A helical minibinder against a MarR family regulator

A helix surface rich in alanine gives a binder little to hold. Its methyl groups make only shallow relief, the backbone lies close to solvent, and the charged side chains nearby are already well served by water. That was the problem posed by this site on a MarR family transcriptional regulator from Actinomycetes.

The target sequence was: MAPALDPQQMRAYFTLMERVSLLQYAVQRQLRAEGDLGYVQFEILAKLADADRPFAMTELADGVVYSRSGLTHQAGLLEQEGLIRRDASADDQRATVVRITAAGRARLAKVLPGHIDVFRDLLFDALSGEDVRTLADIMSRARDHMRARPARSAASRKRRTASPR

The starting minibinder, 72 residues long, was: MSDERRKALLRGEIELTEGIIRILQQVLKDAYEEGRRGIITPEQAKAVIAQIKQQLRDNHAKLRETKRQLAQ

In silico complex, binder last:
């Protein structure tokens, strides 16, 4: 029998969800205002810039919560602005790879200070250095637990009845 | 806010701005290379480079002002 959530767990859950929602909303507003970027566009640019290499579209979709068609649409918008380029793969002319341009890197550099300000203002200004270390440790454990589970759609989740263990 | 907290925030802002400047300096080199290799047209290269140079001027101005505030 799975244990029920206790009141402390319920409070932590609701508080976490509220904070995440507020942060996401503020981030979307900041990115639009300062960089004329949607959140997905920002994530695409950040992923490409961090890896410093071209990505196949399938690779770009891995590890994100958005649909492949949604990512393709957003990549198209970024390409129209010259922030990314799509080219034929050197290894396979039928394959398309995506890379960030200098303009795309400049756009990221433009929004980065305000992006950091959002997190500082809404979250980190209220936390001590010790609190931040504790939070990072807690969230890393939760992330690692989530990554150990297979990814699935909402429909797939309904068909999976139990994972004994 | 204590003076120590204020100075710590200013030092953090200096570090961030210096990092942004380093990124933009490399991005500027990349933009020149994109133009030289013909990846973008000469007109596109000129426009992108001008934008990056403006961002550099803005960040250098921000760096000078933040350092001035820290010295107070």
């Amino acid at each position: 029998m799975a244990p029920a959530l206790d009141p402390q767990q319920m409070r932590a859950y609701f508080t976490l969800m509220e904070r995440v929602s507020l942060l996401q909303y503020a981030v979307q507003r900041q990115l639009r205002a300062e960089g004329d970027l949607g959140y997905v566009q920002f994530e695409i640019l950040a992923k490409l810039a961090d890896a410093d290499r071209p990505f196949a579209m399938t690779e770009l979709a891995d590890g994100v919560v958005y649909s492949r068609s949604g990512l393709t649409h957003q990549a198209g918008l970024l390409e129209q602005e010259g922030l990314i380029r799509r080219d034929a793969s050197a290894d396979d002319q039928r394959a398309t790879v995506v890379r960030i341009t200098a303009a795309g890197r400049a756009r990221l550099a433009k929004v980065l200070p305000g992006h950091i300000d959002v997190f500082r203002d809404l979250l980190f200004d209220a936390l001590s250095g010790e609190d931040v270390r504790t939070l990072a440790d807690i969230m890393s454990r939760a992330r690692d637990h989530m990554r150990a589970r297979p990814a699935r759609s909402a429909a797939s989740r309904k068909r999976r009845t139990a994972s004994p263990r | 806010m204590s003076d120590e907290r204020r100075k710590a925030l200013l030092r953090g802002e200096i570090e961030l701005t210096e990092g942004i400047i380093r990124i933009l300096q490399q991005v500027l080199k990349d933009a020149y290379e994109e133009g030289r290799r013909g990846i973008i047209t000469p007109e596109q290269a000129k426009a992108v480079i001008a934008q990056i140079k403006q961002q550099l001027r803005d960040n250098h101005a921000k760096l000078r002002e933040t350092k001035r505030q820290l010295a107070q």

All the structures and effects described here came from computational prediction rather than measurement, and real binding may differ.

In the starting model, the binder's first helix ran along the target helix, with Leu16, Ile20, Leu24 and Val27 covering the target from Ile116 back to Ala102. The binder's loop residue Ile39 rested on target Arg85, and Val48, in its second helix, met target Ala103. Binder Glu34 and Gln55 hydrogen-bonded to the target backbone. Each mutant was made from, and compared with, the best design so far, which I call the incumbent.

The first mutant combined R5G and E34N, which made predicted binding much weaker. In the binder's first helix, Arg5 had grazed target Asp125 and Glu34 had bonded to the backbone of target Ala102. The mutant could not be placed reliably. Asparagine may be too short to keep that bond, and glycine tends to loosen a helix, but the two effects could not be separated.

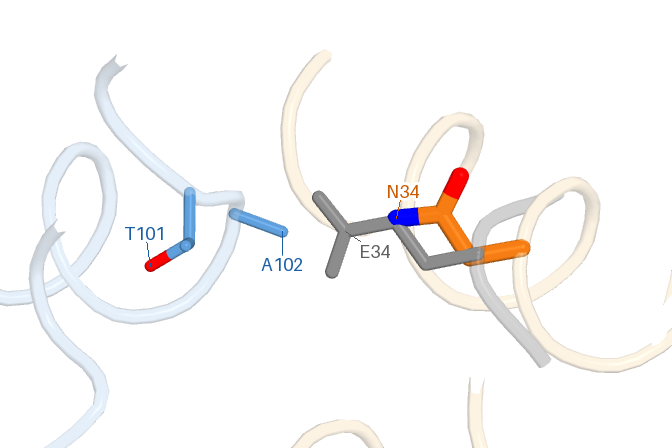
E34N near target Thr101 and Ala102, with the mutant laid onto the earlier pose; the old side chain is gray, the new one orange and the target residues blue. Only one of the repeated predictions is pictured each time, with dashes for its possible hydrogen bonds; the text goes by what most predictions agree on, which may be fewer bonds.

The binder with E13L was expected to bind far less avidly than the incumbent. Glu13, in its first helix, had made no steady contact with the target, yet with leucine there the complex had no dependable arrangement. The contacts did not explain this loss.

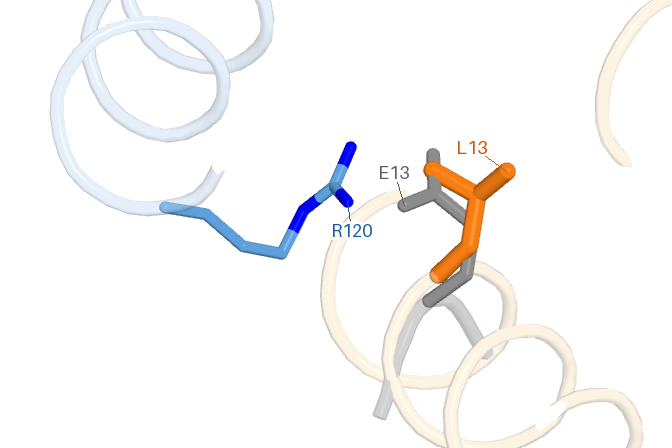
E13L, shown with target Arg120.

The computed effect of L9Q with L24I was strongly negative. Both positions lay in the binder's first helix, where Leu9 had no lasting target contact and Leu24 sat against target Ala109. No convincing binding mode remained. Isoleucine branches closer to the backbone than leucine and may have fitted the alanine less well, although the polar residue at position 9 could also have been responsible.

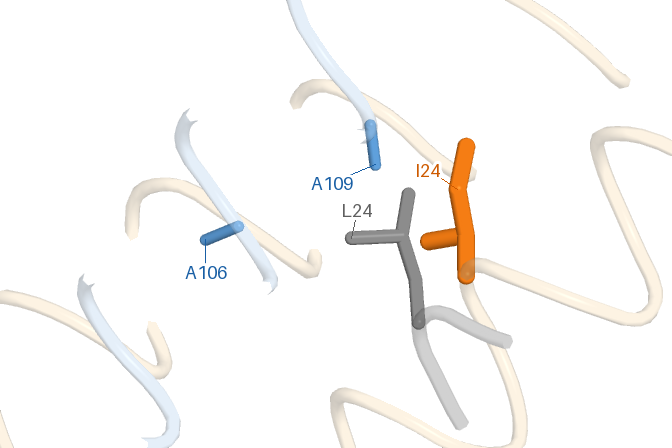
L24I beside target Ala106 and Ala109.

I52L, in the binder's second helix, made modelled binding much weaker. Ile52 had only brushed target Ala106, but the leucine mutant had no well-defined position on the target. So slight a contact hardly accounted for the result; perhaps the shape of this side chain mattered to how the binder's own helices packed.

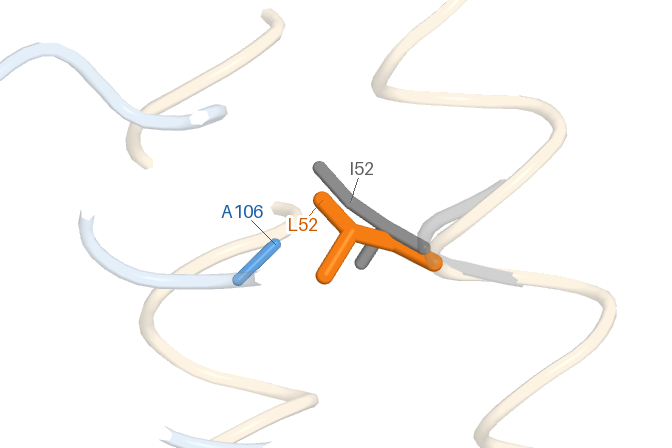
I52L next to target Ala106.

With I39M and V48L, the binder was predicted to hold the target far more avidly than the incumbent did. In the loop, Met39 only grazed target Arg85, against which Ile39 had packed. In the second helix, Leu48 kept valine's contact with target Ala103 and also reached Ala102. A longer aliphatic side chain covering more of the exposed alanine surface seemed the likelier source of the gain, though neither substitution was tested alone. This mutant became the incumbent, and both substitutions were carried forward.

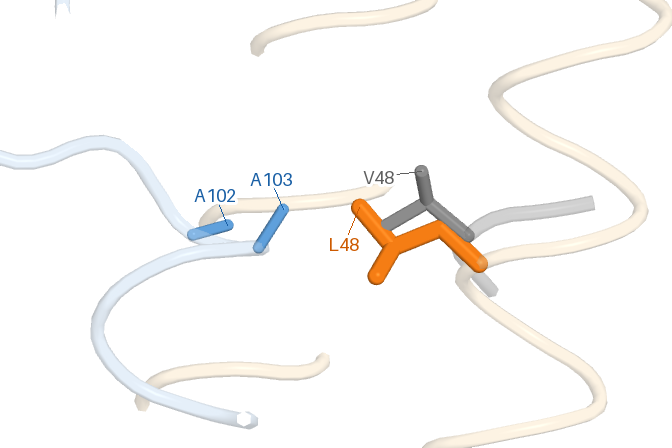
V48L with target Ala102 and Ala103.

The effect of L24W on predicted binding was sharply negative. Binder Leu24 had packed on target Ala109, and tryptophan spread across Ala106, Ala109 and Lys110. Elsewhere on the first helix, however, binder Leu16 lost target Pro113 and binder Ile20 lost target Ala109. A close approach of like charges, binder Glu13 and target Asp117, also disappeared. I inferred that the indole, lacking a pocket to enter, gained its contacts by propping its neighbours away from the surface.

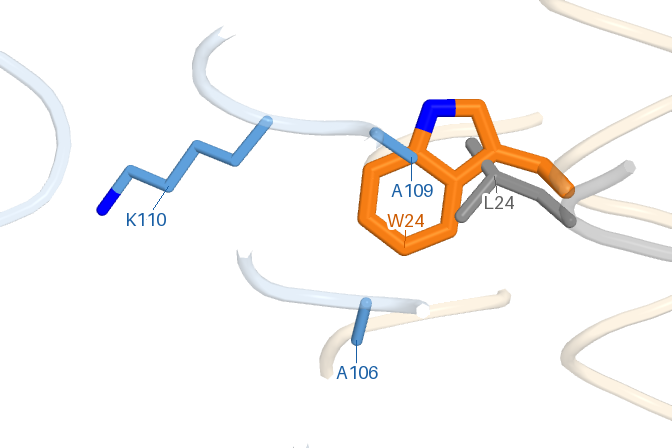
L24W with target Ala106, Ala109 and Lys110.

Together, E13M and I20V made computed binding much weaker. In this incumbent, binder Glu13 lay near target Asp117 but also formed a salt bridge with target Arg120, whereas methionine made no steady contact. Binder Ile20 had spanned target Ala109, Leu112 and Pro113, and valine, one carbon smaller, kept only Pro113. The lost ion pair and the thinner hydrophobic packing were both plausible causes.

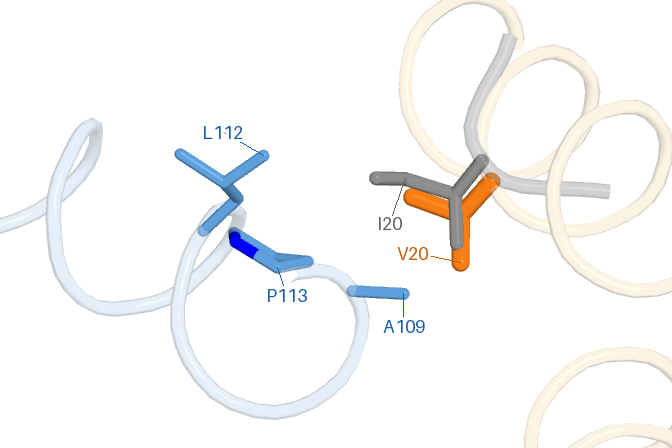
I20V with target Ala109, Leu112 and Pro113.

The binder carrying D30R was expected to bind less avidly than the incumbent. Asp30, in its first helix, had made only glancing contact with target Ala102. Arginine reached target Asp52 to form a salt bridge and packed against target Arg105, but this brought positive charges close together. That repulsion may have outweighed the new ion pair.

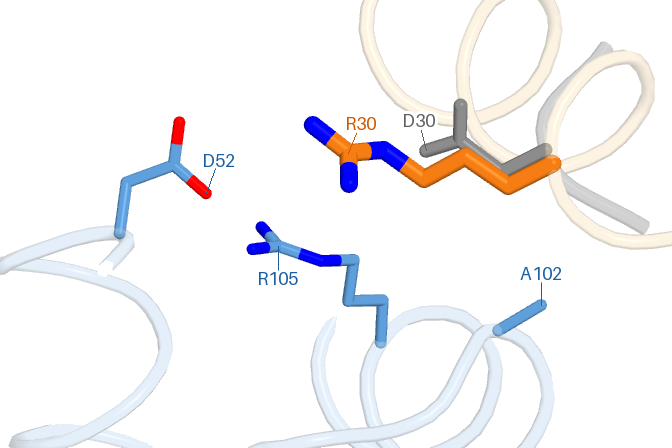
D30R among target Asp52, Ala102 and Arg105.

Pairing R5K with D30T had a strongly negative effect on modelled binding. The incumbent's Arg5 had hydrogen-bonded to the backbone of target Asp125, while its Asp30 had scarcely met target Ala102. The mutant's placement was uncertain. Lysine keeps the charge but lacks arginine's reach and hydrogen-bonding geometry, and threonine is a rather poor helix former, so either could have contributed.

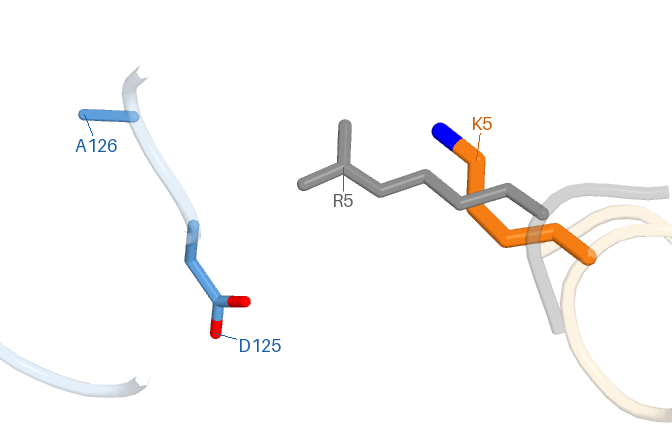
R5K near target Asp125 and Ala126.

I20L with Q55E made predicted binding much weaker. Binder Ile20 had covered target Ala109, Leu112 and Pro113, and Gln55, on the binder's second helix, had bonded to the backbone of target Ala106. No trustworthy complex emerged. Glutamate cannot donate a hydrogen bond to a backbone carbonyl as glutamine can, and leucine distributes its bulk differently from isoleucine, but this mutant did not show which mattered more.

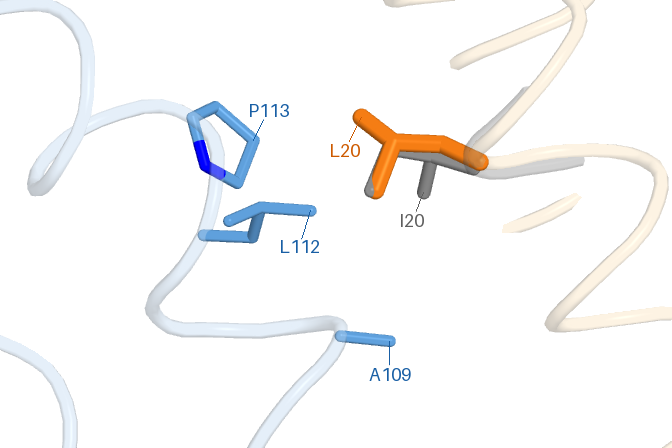
I20L beside target Ala109, Leu112 and Pro113.

The mutant with L16V and L48Y was predicted to bind far less avidly than the incumbent. Binder Leu16 had rested on target Pro113 and Ile116, and binder Leu48 on target Ala102 and Ala103. With both changed, the model could not settle on an interface. Valine may have fallen short at one end of the target helix, or the tyrosine ring may have crowded the other.

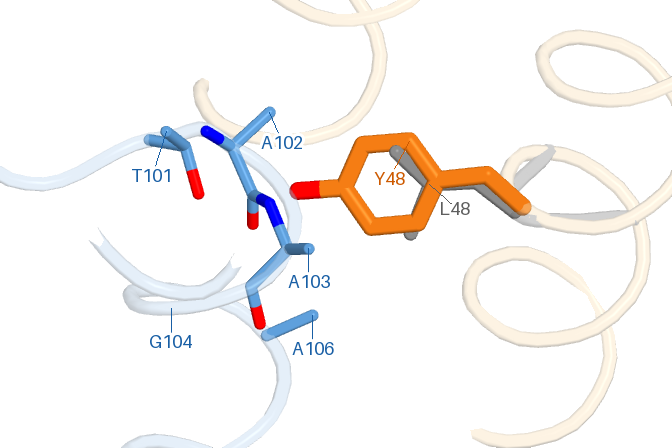
L48Y, with the mutant laid onto the earlier pose, near target Thr101, Ala102, Ala103, Gly104 and Ala106.

The expected effect of V27Q with M39Y was heavily negative. Val27, in the binder's first helix, had been nestled against target Ala102, Arg105 and Ala106, while the loop's Met39 had lightly touched target Arg85. The mutant had no reliable pose from which to read contacts. A longer, polar glutamine would probably be hard to accommodate so close to the target helix, though the tyrosine could not be excluded as a cause.

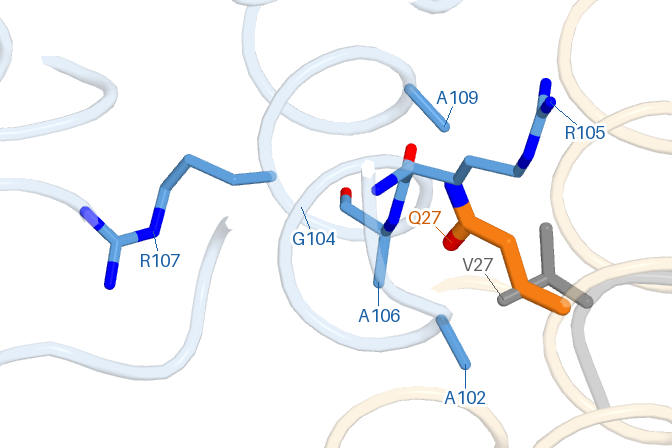
V27Q, superposed on the earlier pose, with target Ala102, Gly104, Arg105, Ala106, Arg107 and Ala109.

R5I alone made computed binding much weaker. Isoleucine could not replace the hydrogen bond from binder Arg5 to the backbone of target Asp125, and it found no steady contact of its own. Farther along, binder Ile20 lost its packing on target Ala109. This suggested that the arginine tethered the end of the first helix and helped seat the rest.

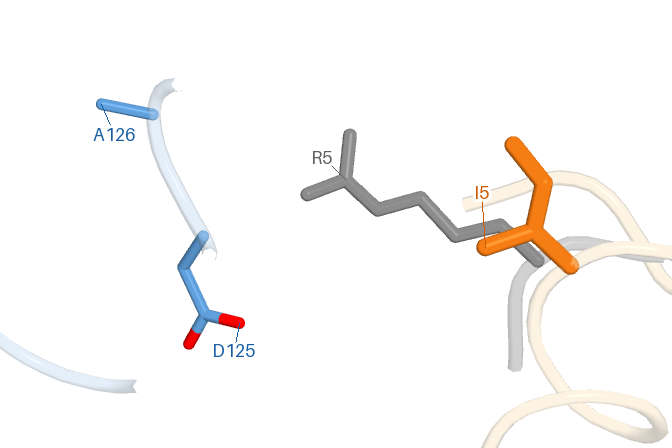
R5I with target Asp125 and Ala126.

The binder with V27A was expected to bind far more avidly than the incumbent. Valine had touched target Ala102, Arg105 and Ala106, and alanine retained only Arg105. Around it, however, binder Ile23 and Gln26 now packed on target Arg105, and binder Asp30 on target Ala102. Binder Leu16 gave up target Pro113, binder Glu34 no longer packed on target Ala102, and binder Glu13 was no longer close to the like charge of target Asp117. The smaller side chain apparently let this stretch of helix settle so that its neighbours could engage. V27A was carried forward in the new incumbent.

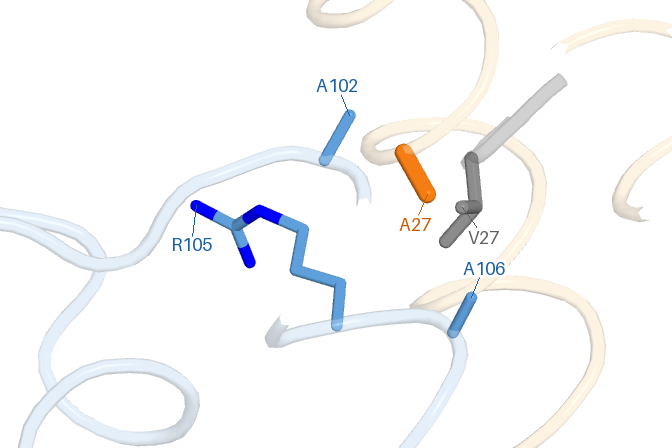
V27A facing target Ala102, Arg105 and Ala106.

The effect of D30E on predicted binding was roughly neutral. Binder Asp30 by now packed on target Ala102 and formed a salt bridge with target Arg105. Glutamate kept both and added packing on Arg105, but it also approached the negative charge of target Asp52. Gain and penalty may have cancelled, and Asp30 was retained.

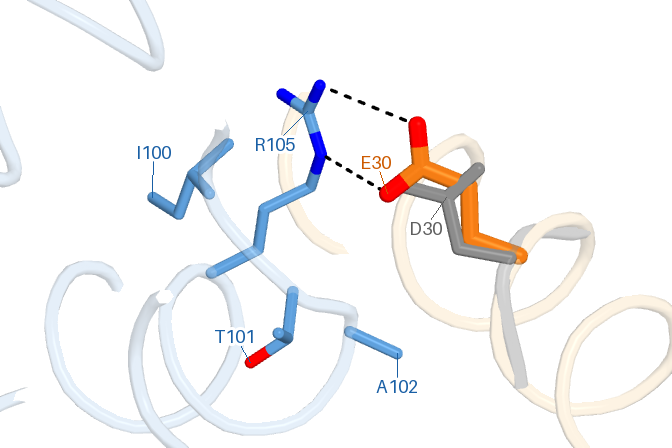
D30E with target Ile100, Thr101, Ala102 and Arg105.

I20R with A27R made modelled binding much weaker. Binder Ile20 had occupied the nonpolar patch of target Ala109, Leu112 and Pro113, and binder Ala27 had lain against target Arg105. The mutant could not be positioned with confidence. In the incumbent's arrangement, one arginine would have put a charge on a hydrophobic surface and the other would have brought bulk and like charge up to Arg105; either might have sufficed.

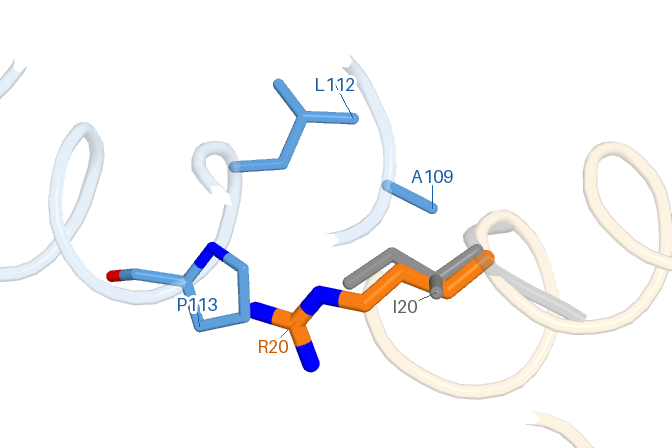
I20R, overlaid on the earlier pose, with target Ala109, Leu112 and Pro113.

The best design overall carried V27A, I39M and V48L. It ranked far above the start, and its interface was predicted with confidence.

Its sequence was: MSDERRKALLRGEIELTEGIIRILQQALKDAYEEGRRGMITPEQAKALIAQIKQQLRDNHAKLRETKRQLAQ

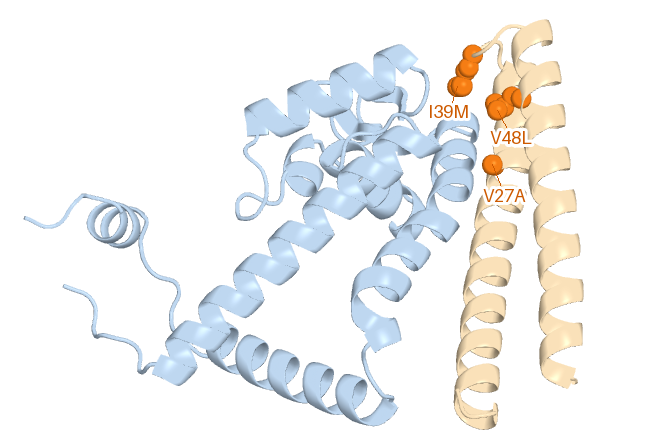
The whole final complex, with the target pale blue, the binder pale orange and the side chains changed by V27A, I39M and V48L as orange spheres.

For this target, the predictions favored aliphatic side chains closely matched in size to a shallow helical surface. In the best design, binder Leu16 lay on target Ile116, Ile20 on target Ala109, Leu112 and Pro113, Leu24 on target Ala109, and Leu48 on target Ala102 and Ala103. Leu48 was favored in company with Met39, which packed on target Arg85 in the final model. At binder position 27 the preference was for a small residue, alanine, with the binder's Ile23 and Gln26 joining it against target Arg105 and an acid at position 30, aspartate or glutamate, pairing with that charge.

The favored design also kept polar anchors to the target backbone: binder Glu34 to Ala102, Gln55 to Ala106, and Arg5 to Leu127, where earlier it had reached Asp125. Single substitutions argued against tryptophan at binder position 24, arginine at 30 and isoleucine at 5, and also against leucine at 13 or 52, although those positions had shown little contact. The case against changing Leu16 or Ile20, or putting large residues at 27 or 48, rested on paired substitutions and was less certain. On so flat a site, the predictions favored side chains that let their neighbours reach the target over those that gained contacts only for themselves.